A minibinder for tRNA pseudouridine synthase A

The target is tRNA pseudouridine synthase A from Dictyoglomus turgidum, an enzyme that converts uridine to pseudouridine in tRNA. The site is a set of strands and their neighboring loops, which a 70-residue minibinder meets mainly through its first and fourth helices.

Target sequence: MTNWKLEISYIGKDFYGFQKQPGKRTIQGELEKVLSFLFDEEIRVIGAGRTDTGVHALGQVVNFKSRGHKGFSCDKLHKVLNRLLPEDIKIKKVEIVDDSFHARYSAKRRWYIYVVYNNDERDLFLKDYSWWISREINRELLIFSANLFKGVHDFKNFCVTEDEDQTVIEVYESFWYFKKDLLIYFISAPFFLRKMVRFIVGSMVEIALGRKSLIELEDYLKEERKERFSVPAPPWGLYLFRVDY

Starting binder sequence: MSEEDKFAVSLLFALLGLDKDNPYVVEIKERMDKNGGKISKEDFSKAAKKHGQDPEKFMKVYNLLVKFFR

Co-folded model of the target and the binder:
């Protein structure tokens, strides 16, 4: 068996997420279709992060195993995949890795970014790549709220959970970058729960618009609540940026 | 330029399919770094031609660079 590691990017707009679903266009589905054709066998792809419908990636990592190399070098497979995959998926790197490598379970850390465009006028180019917020945002409150999410917390109030999920997570980094009307949030942790980053960003924006308070956020990080702090931020501002091994 | 500034520049190019290590993207970041975070339309177009890229294809990126980095 040969274990292939791919680093990939994709524009999530026309996908129903990463995870394969019957009758739906997904990142996993497109990858498996092309790879199964090339290797003349049923190929199953494992992803480091399962991005939601509409979520983008700049550095998703996947792996798959094949019965042999089929005459592909890493360079040849890289070129062939980019020729055959749809234009909204790009292979950035191809490696052969140890049989024990698992894109999901070998990962030590995931990084996401979230892009906000804060201007009273929409930008048509950024429409599918950012969350447009037309009202003035209090940037100090974005900074303070991002700092509250750093460290070890129970994130049960900031995700879609199953009863079996581990919801106590250490967030390693949580900070905003501002360049005029371009606001970019950076967050890293060993793993993330479903919609977790989108709930976190939604929460910070509610606070920064004056609709919720930092004190309320602190309470939601300490105690189980019957309702969400906010709706999740839209998916088209979110990018799986990097996975560290 | 800060590392976050350079990341933001690379992000805008990535939306049109050029990775952060593409020679054109690298040169734009270098020119902006030397010019206080700014770049002229002439320099942007010269760099595109130098690296075999169509400067008209990337005018959307140029317009965003002016918007955020001028």
């Amino acid at each position: 068996m040969t274990n292939w590691k791919l680093e990939i990017s994709y524009i999530g707009k026309d996908f129903y997420g990463f995870q394969k679903q019957p009758g739906k266009r997904t990142i996993q589905g497109e990858l498996e279709k092309v790879l199964s054709f090339l290797f003349d066998e049923e190929i199953r792809v494992i992803g480091a992060g399962r991005t939601d419908t509409g979520v983008h990636a700049l550095g998703q990592v996947v792996n798959f195993k094949s019965r042999g190399h089929k005459g592909f070098s890493c360079d040849k497979l890289h070129k062939v995949l980019n020729r055959l995959l749809p234009e909204d998926i790009k292979i950035k790197k191809v490696e052969i890795v140890d049989d024990s490598f698992h894109a999901r379970y070998s990962a030590k850390r995931r990084w996401y970014i979230y892009v906000v465009y804060n201007n009273d006028e929409r930008d048509l180019f950024l429409k599918d790549y950012s969350w447009w917020i037309s009202r003035e945002i209090n940037r100090e409150l974005l900074i303070f709220s991002a700092n509250l999410f750093k460290g070890v917390h129970d994130f049960k109030n900031f995700c879609v959970t199953e009863d079996e999920d581990q919801t106590v997570i250490e967030v390693y980094e949580s900070f905003w970058y501002f360049k005029k009307d371009l606001l970019i949030y950076f967050i890293s942790a060993p793993f993330f729960l479903r919609k977790m980053v989108r709930f976190i960003v939604g929460s910070m924006v509610e606070i920064a618009l004056g609709r919720k308070s930092l004190i309320e956020l602190e309470d939601y990080l300490k105690e189980e609540r019957k309702e969400r702090f906010s709706v999740p931020a839209p998916p088209w501002g979110l990018y799986l940026f990097r996975v560290d091994y | 330029m800060s590392e976050e500034d350079k990341f933001a520049v690379s992000l805008l190019f990535a939306l049109l399919g050029l990775d952060k290590d593409n020679p054109y993207v690298v040169e734009i970041k270098e020119r902006m770094d030397k010019n206080g975070g700014k770049i002229s339309k002439e320099d942007f177009s010269k760099a595109a031609k130098k690296h075999g890229q169509d400067p008209e294809k990337f005018m959307k990126v140029y317009n965003l660079l002016v918007k955020f980095f001028r």

The target's strands present I113, V115, Y117, F175, Y177, L182, I184, F186, Y239 and F241, along with K90, K92 and K179. Its loops add L58, F125, L126 and Y129, and the charged D123, K180 and D181.

All structures and binding outcomes here are predictions, with no measurements behind them. Each candidate is made from and compared with the template, the best binder so far. Changes are always to the binder, and the residues it touches are the target's.

The first candidate changes A to L at position 8 and L to F at position 11, in the first helix, where A8 touches Y177 and L11 touches I113. The predicted outcome for binding is an improvement, and this becomes the template. L8 adds contacts with K179 and L182, and F11 with the target's L58, V115 and Y239. The larger side chains probably bury more nonpolar surface, though their shares cannot be separated.

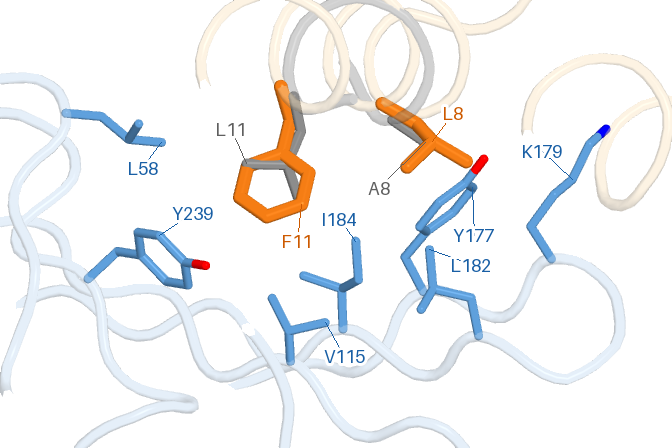
A to L at position 8 and L to F at 11, with old side chains gray, new ones orange, and target residues, including V115, Y177 and Y239, blue. In every panel, a dashed line is a polar contact in that particular model; the text counts only contacts that most of the models share.

Next come F to A at position 13, which has no lasting target contact, and L to A at position 64, which rests on F125 and L126 from the fourth helix. Predicted affinity is lower than the template's. A64 keeps only F125, and binder L15, G17 and K60 each lose a contact. Thinner packing on the loop or a less stable binder fold could be responsible.

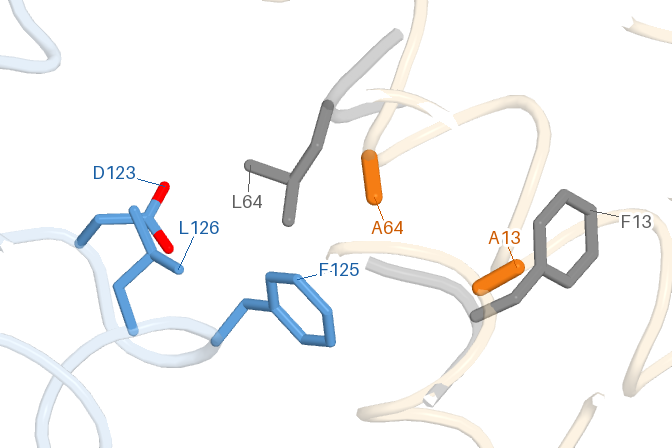
F to A at position 13 and L to A at 64, with target D123, F125 and L126.

Binder D5 hydrogen-bonds to Y177 and forms a salt bridge with K179, while F68 lies against Y117, L126, K180 and L182. Once D to V at position 5 and F to E at position 68 are made, the modelled interaction is severely undermined. No reliable pose emerges, perhaps because one change removes a charge pair and the other puts charge beside leucines.

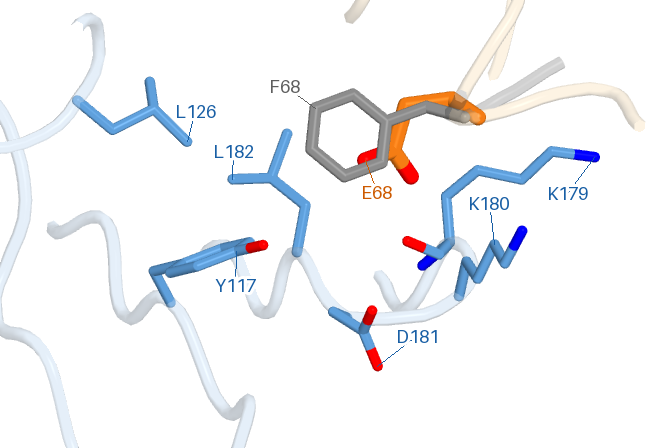
F to E at position 68, with target Y117, L126 and L182.

At the same two sites, D to K at position 5 and F to Y at position 68 leave a far weaker predicted binder, again without a dependable pose. Lysine may be repelled by the target's K179, although this pair alone cannot assign the blame.

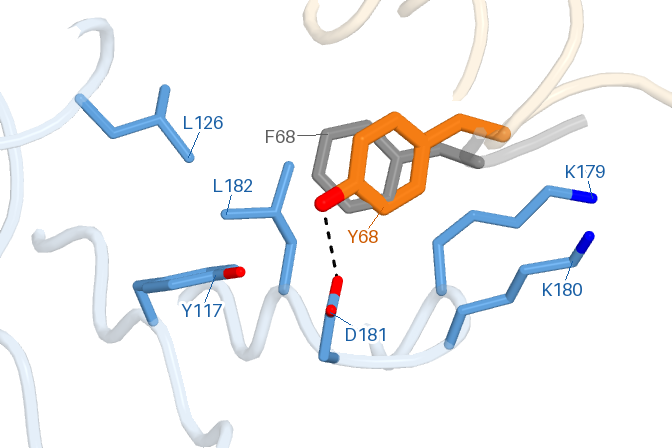
F to Y at position 68, with target Y117, K180 and L182.

Another candidate changes F to M at position 11, removing the ring against V115 and its neighbors, and K to E at position 67, where lysine bonds to Y117 and pairs with D123. The computed outcome is little change, and the template stays. M11 touches only V115, and E67 keeps the Y117 bond but sits near the acidic D123 and D181. New contacts from binder E4 to F186 and R70 to K180 may compensate.

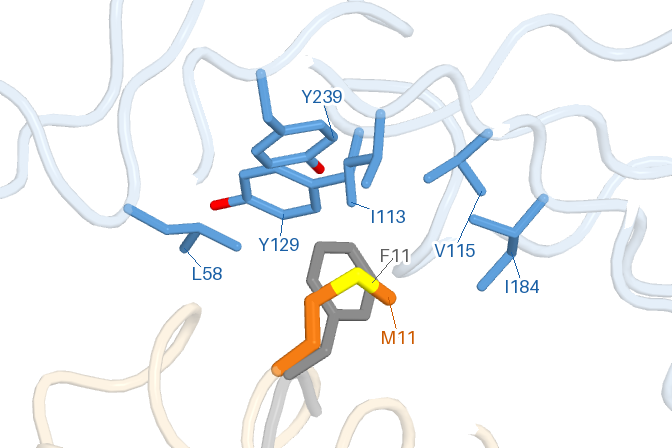
F to M at position 11, with target L58, I113, V115 and Y239.

Binder L8 sits against Y177, K179 and L182, and L15 against F125, Y129 and Y239. With L to I at position 8 and L to Y at position 15, predicted affinity is far lower. I8 trades L182 for I184, Y15 loses Y239, and binder F11 leaves the target's L58 and I113. Despite some gains elsewhere, the new shapes seem to unseat the helix.

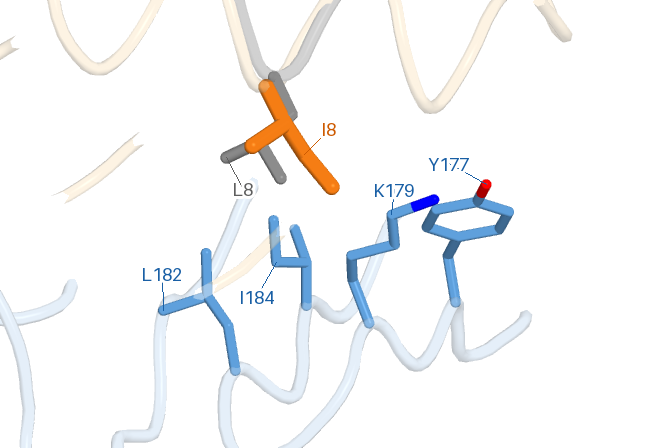
L to I at position 8, with target Y177, K179, L182 and I184.

Once L to F at position 8, beside Y177, is combined with F to P at position 69, beside K179, the computed interaction is greatly weakened. The binder's placement is uncertain. A ring may crowd position 8, or proline may distort the end of the fourth helix.

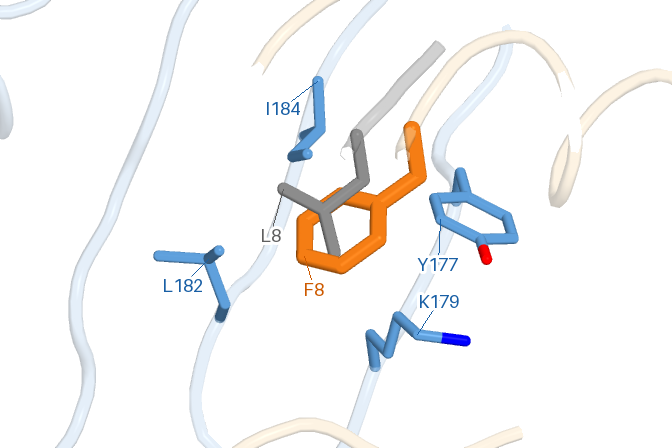
L to F at position 8, with target Y177, K179, L182 and I184.

Binder E4 rests on Y177, and F68 still spans Y117, L126, K180 and L182. E to K at position 4 with F to Y at position 68 gives a stronger predicted binder, the new template. K4 adds F175, while Y68 exchanges Y117 and L126 for K179 and a hydrogen bond to D181. Binder K67 shifts its salt bridge to D181. Either change may supply the gain, but since tyrosine is accepted here, lysine at position 5 probably caused its earlier setback.

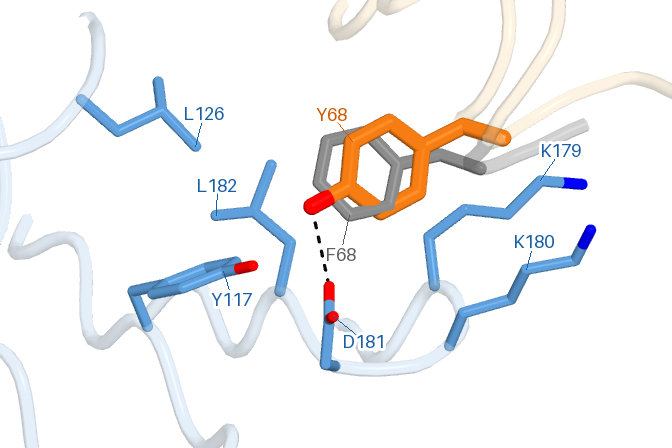
F to Y at position 68, with target K179, K180, D181 and L182.

The next changes are Y to E at position 68 and F to E at position 69, replacing rings that cover the target's K179 to L182. The predicted outcome is a steep decline, with no trustworthy pose. Lost aromatic packing and repulsion from the target's D181 are both plausible causes.

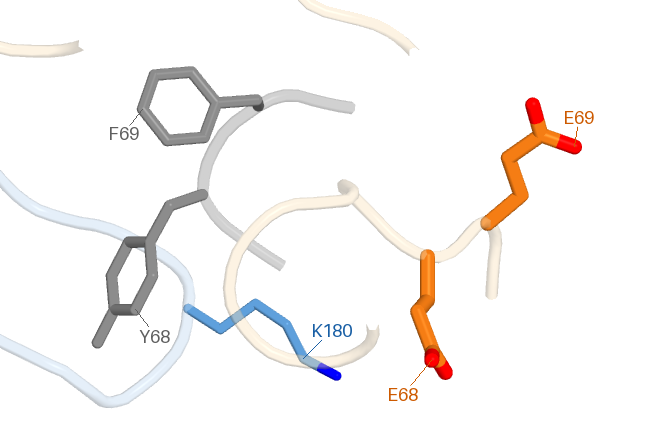
Y to E at position 68 and F to E at 69, with target K180 and the old binder overlaid on the new pose.

D to W at position 5 replaces the partner of Y177 and K179, and F to I at position 11 replaces the ring over I113 and V115. Expected affinity is much lower than the template's, and the pose is unresolved. Tryptophan cannot form the salt bridge, and isoleucine may fit the strands poorly.

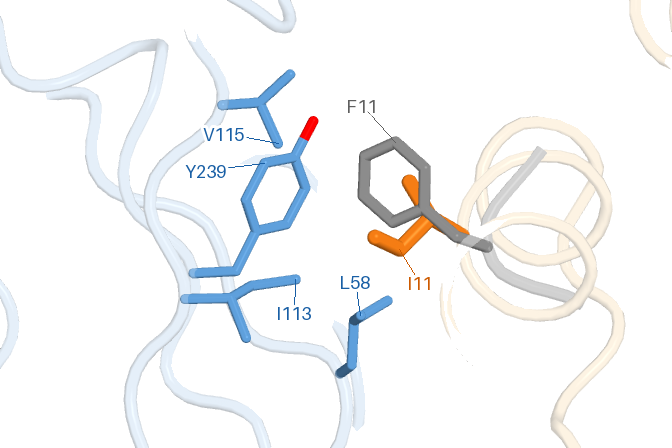
F to I at position 11, with target L58, I113, V115 and Y239.

Once D to Y at position 5, opposite K179, is made together with L to W at position 15, among F125, Y129 and Y239, the modelled interaction is badly undermined. No convincing pose remains. The acid is again missing, and tryptophan may be too bulky for the leucine's place.

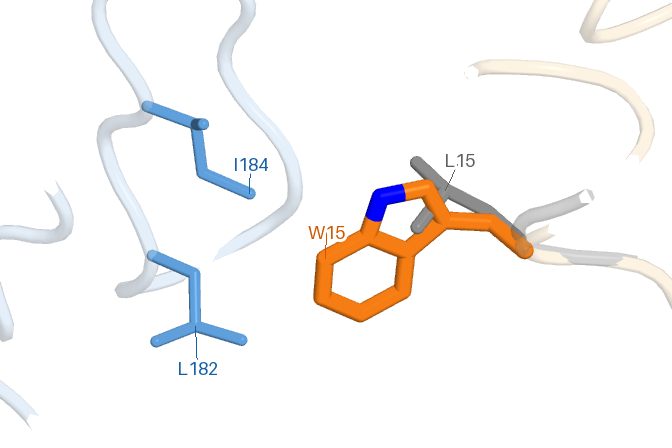
L to W at position 15, with target L182 and I184 and the old binder overlaid on the new pose.

L to I at position 15 alters that same aromatic contact, and K to R at position 67 alters a residue bonded to Y117, K180 and D181. They leave an about equally good predicted binder, so the template stays. I15 retains the leucine's partners, and R67 bridges to both D123 and D181, though binder G17 loses its bond to K90. Similar chemistry apparently serves at both positions.

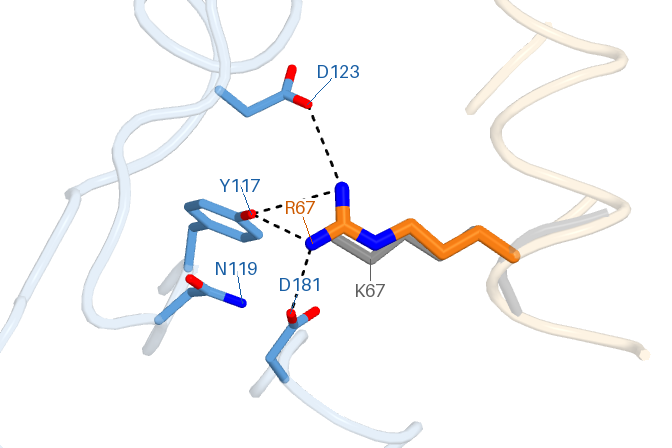
K to R at position 67, with target Y117, N119, D123 and D181.

A further candidate changes K to E at position 4, on F175 and Y177, and F to E at position 11, on the patch around V115. The computed outcome is a large decline, without a credible pose. Earlier templates docked with E4, so the cost of burying a charge at position 11 is the likelier cause.

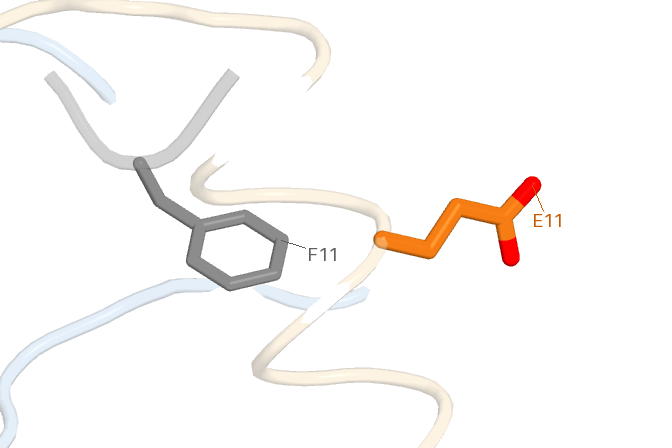
F to E at position 11, with the old binder overlaid on the new pose and no target residue near enough to draw.

Binder K4 lies on F175 and Y177, and the terminal R70 sits near the like-charged K180. With K to L at position 4 and R to Q at position 70, predicted affinity is slightly higher, and this becomes the template. L4 also reaches F186, while Q70 only grazes K180. Better nonpolar packing, relief of repulsion, or both may account for the small gain.

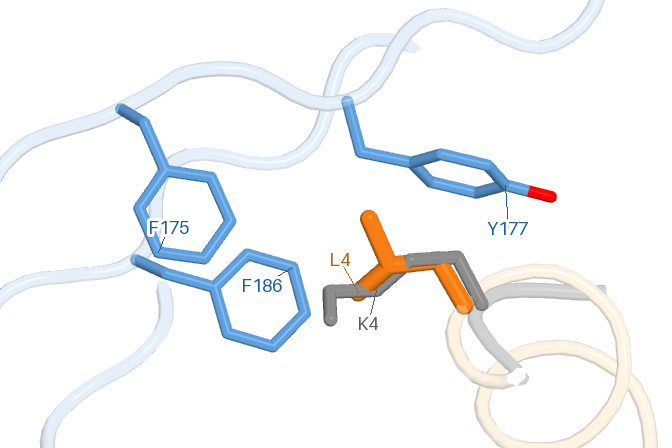
K to L at position 4, with target F175, Y177 and F186.

Binder L8 contacts Y177, K179 and L182, and K67 bonds to Y117, K180 and D181. Once L to D at position 8 and K to V at position 67 are made, the predicted interaction is sharply weakened and no pose is secure. Aspartate probably resists burial, and valine cannot make lysine's side-chain bonds.

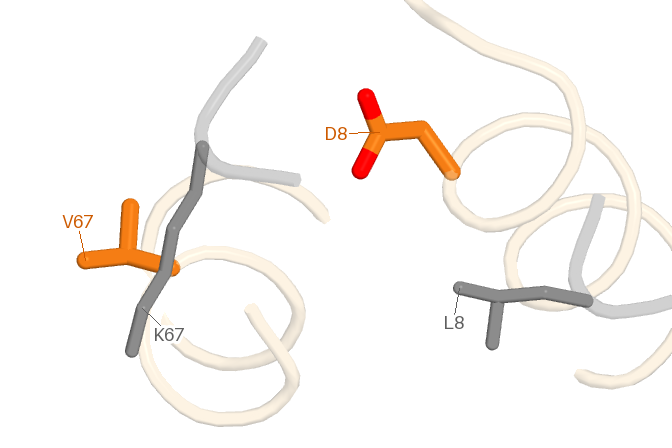
L to D at position 8 and K to V at 67, with the old binder overlaid on the new pose and no target residue in range.

L to W at position 16, which touches F125, and D to E at loop position 19, which touches K92, leave a weaker predicted binder. E19 forms salt bridges with K90 and K92, but W16 hardly meets F125, and binder L15 and L64 lose it. The added charge pairs seem not to repay the lost packing.

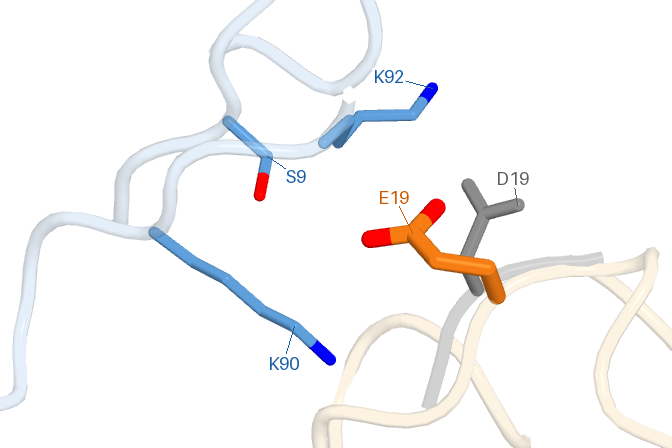
D to E at position 19, with target S9, K90 and K92.

Another candidate changes F to Y at position 7, against I113, F186 and F241, and L to V at position 8, against Y177, K179 and L182. The modelled outcome is a large decline. Y7 loses I113, V8 keeps only Y177, and binder F11 loses the target's L58. The hydroxyl may suit this nonpolar patch poorly, and valine probably lacks the reach.

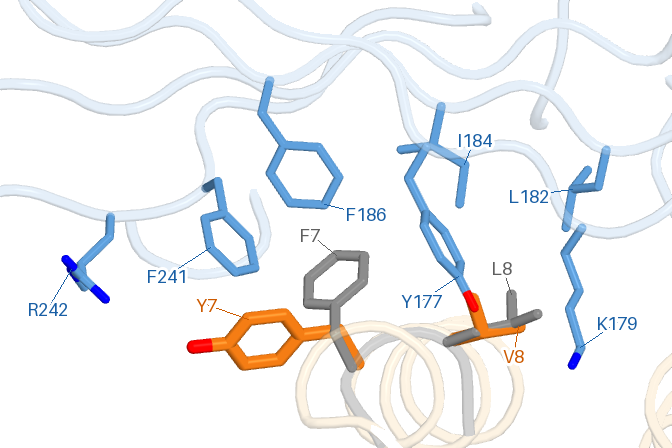
F to Y at position 7 and L to V at 8, with target Y177, L182, F186 and F241.

Binder G17 makes a backbone hydrogen bond with K90, and Y68 covers K179 to L182. With G to D at position 17 and Y to D at position 68, expected affinity is lower. D17 keeps its bond and adds a salt bridge to K90, but D68 scarcely reaches the tyrosine's partners. Losing the ring probably outweighs the new pairing.

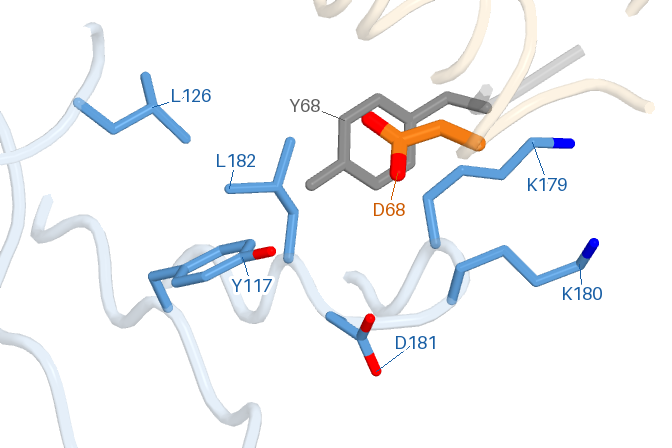
Y to D at position 68, with target K179, K180, D181 and L182.

The best design carries L4, L8, F11, Y68 and Q70. It is predicted to bind far better than the start, through a confidently modelled interface.

Final binder sequence: MSELDKFLVSFLFALLGLDKDNPYVVEIKERMDKNGGKISKEDFSKAAKKHGQDPEKFMKVYNLLVKYFQ

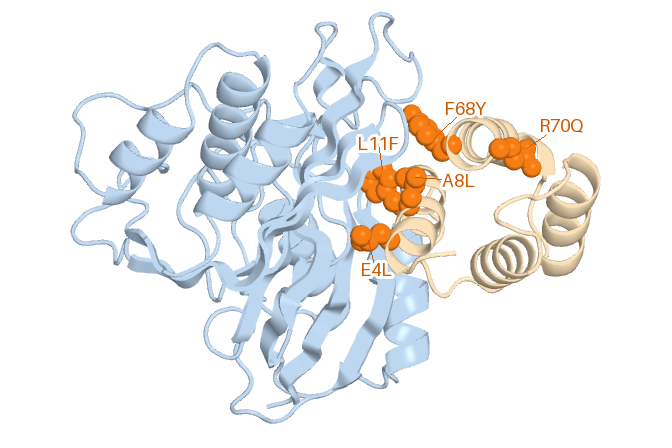
The whole final complex, with the target pale blue, the binder pale orange, and side chains that differ from the start as orange spheres.

Because the changes come in pairs, preferences at single positions are inferences. The predictions favor a nonpolar face on the binder's first helix, with L4, F7, L8 and F11 over the target's strands, and L15 and L16 joining L64 around the target's F125. Binder D5 supplies an acid for the target's Y177 and K179, and every candidate that replaces it fares far worse. On the fourth helix they favor rings at positions 68 and 69, with tyrosine at 68 able to bond to the target's D181. Position 67 is more tolerant, accepting side chains that keep the hydrogen bond to the target's Y117, and isoleucine at 15 and methionine at 11 also appear acceptable.

The predictions disfavor acids at positions 8, 11, 68 and 69, large rings at 15 and 16, departures from leucine at 8, and peripheral salt bridges gained at the expense of close nonpolar packing.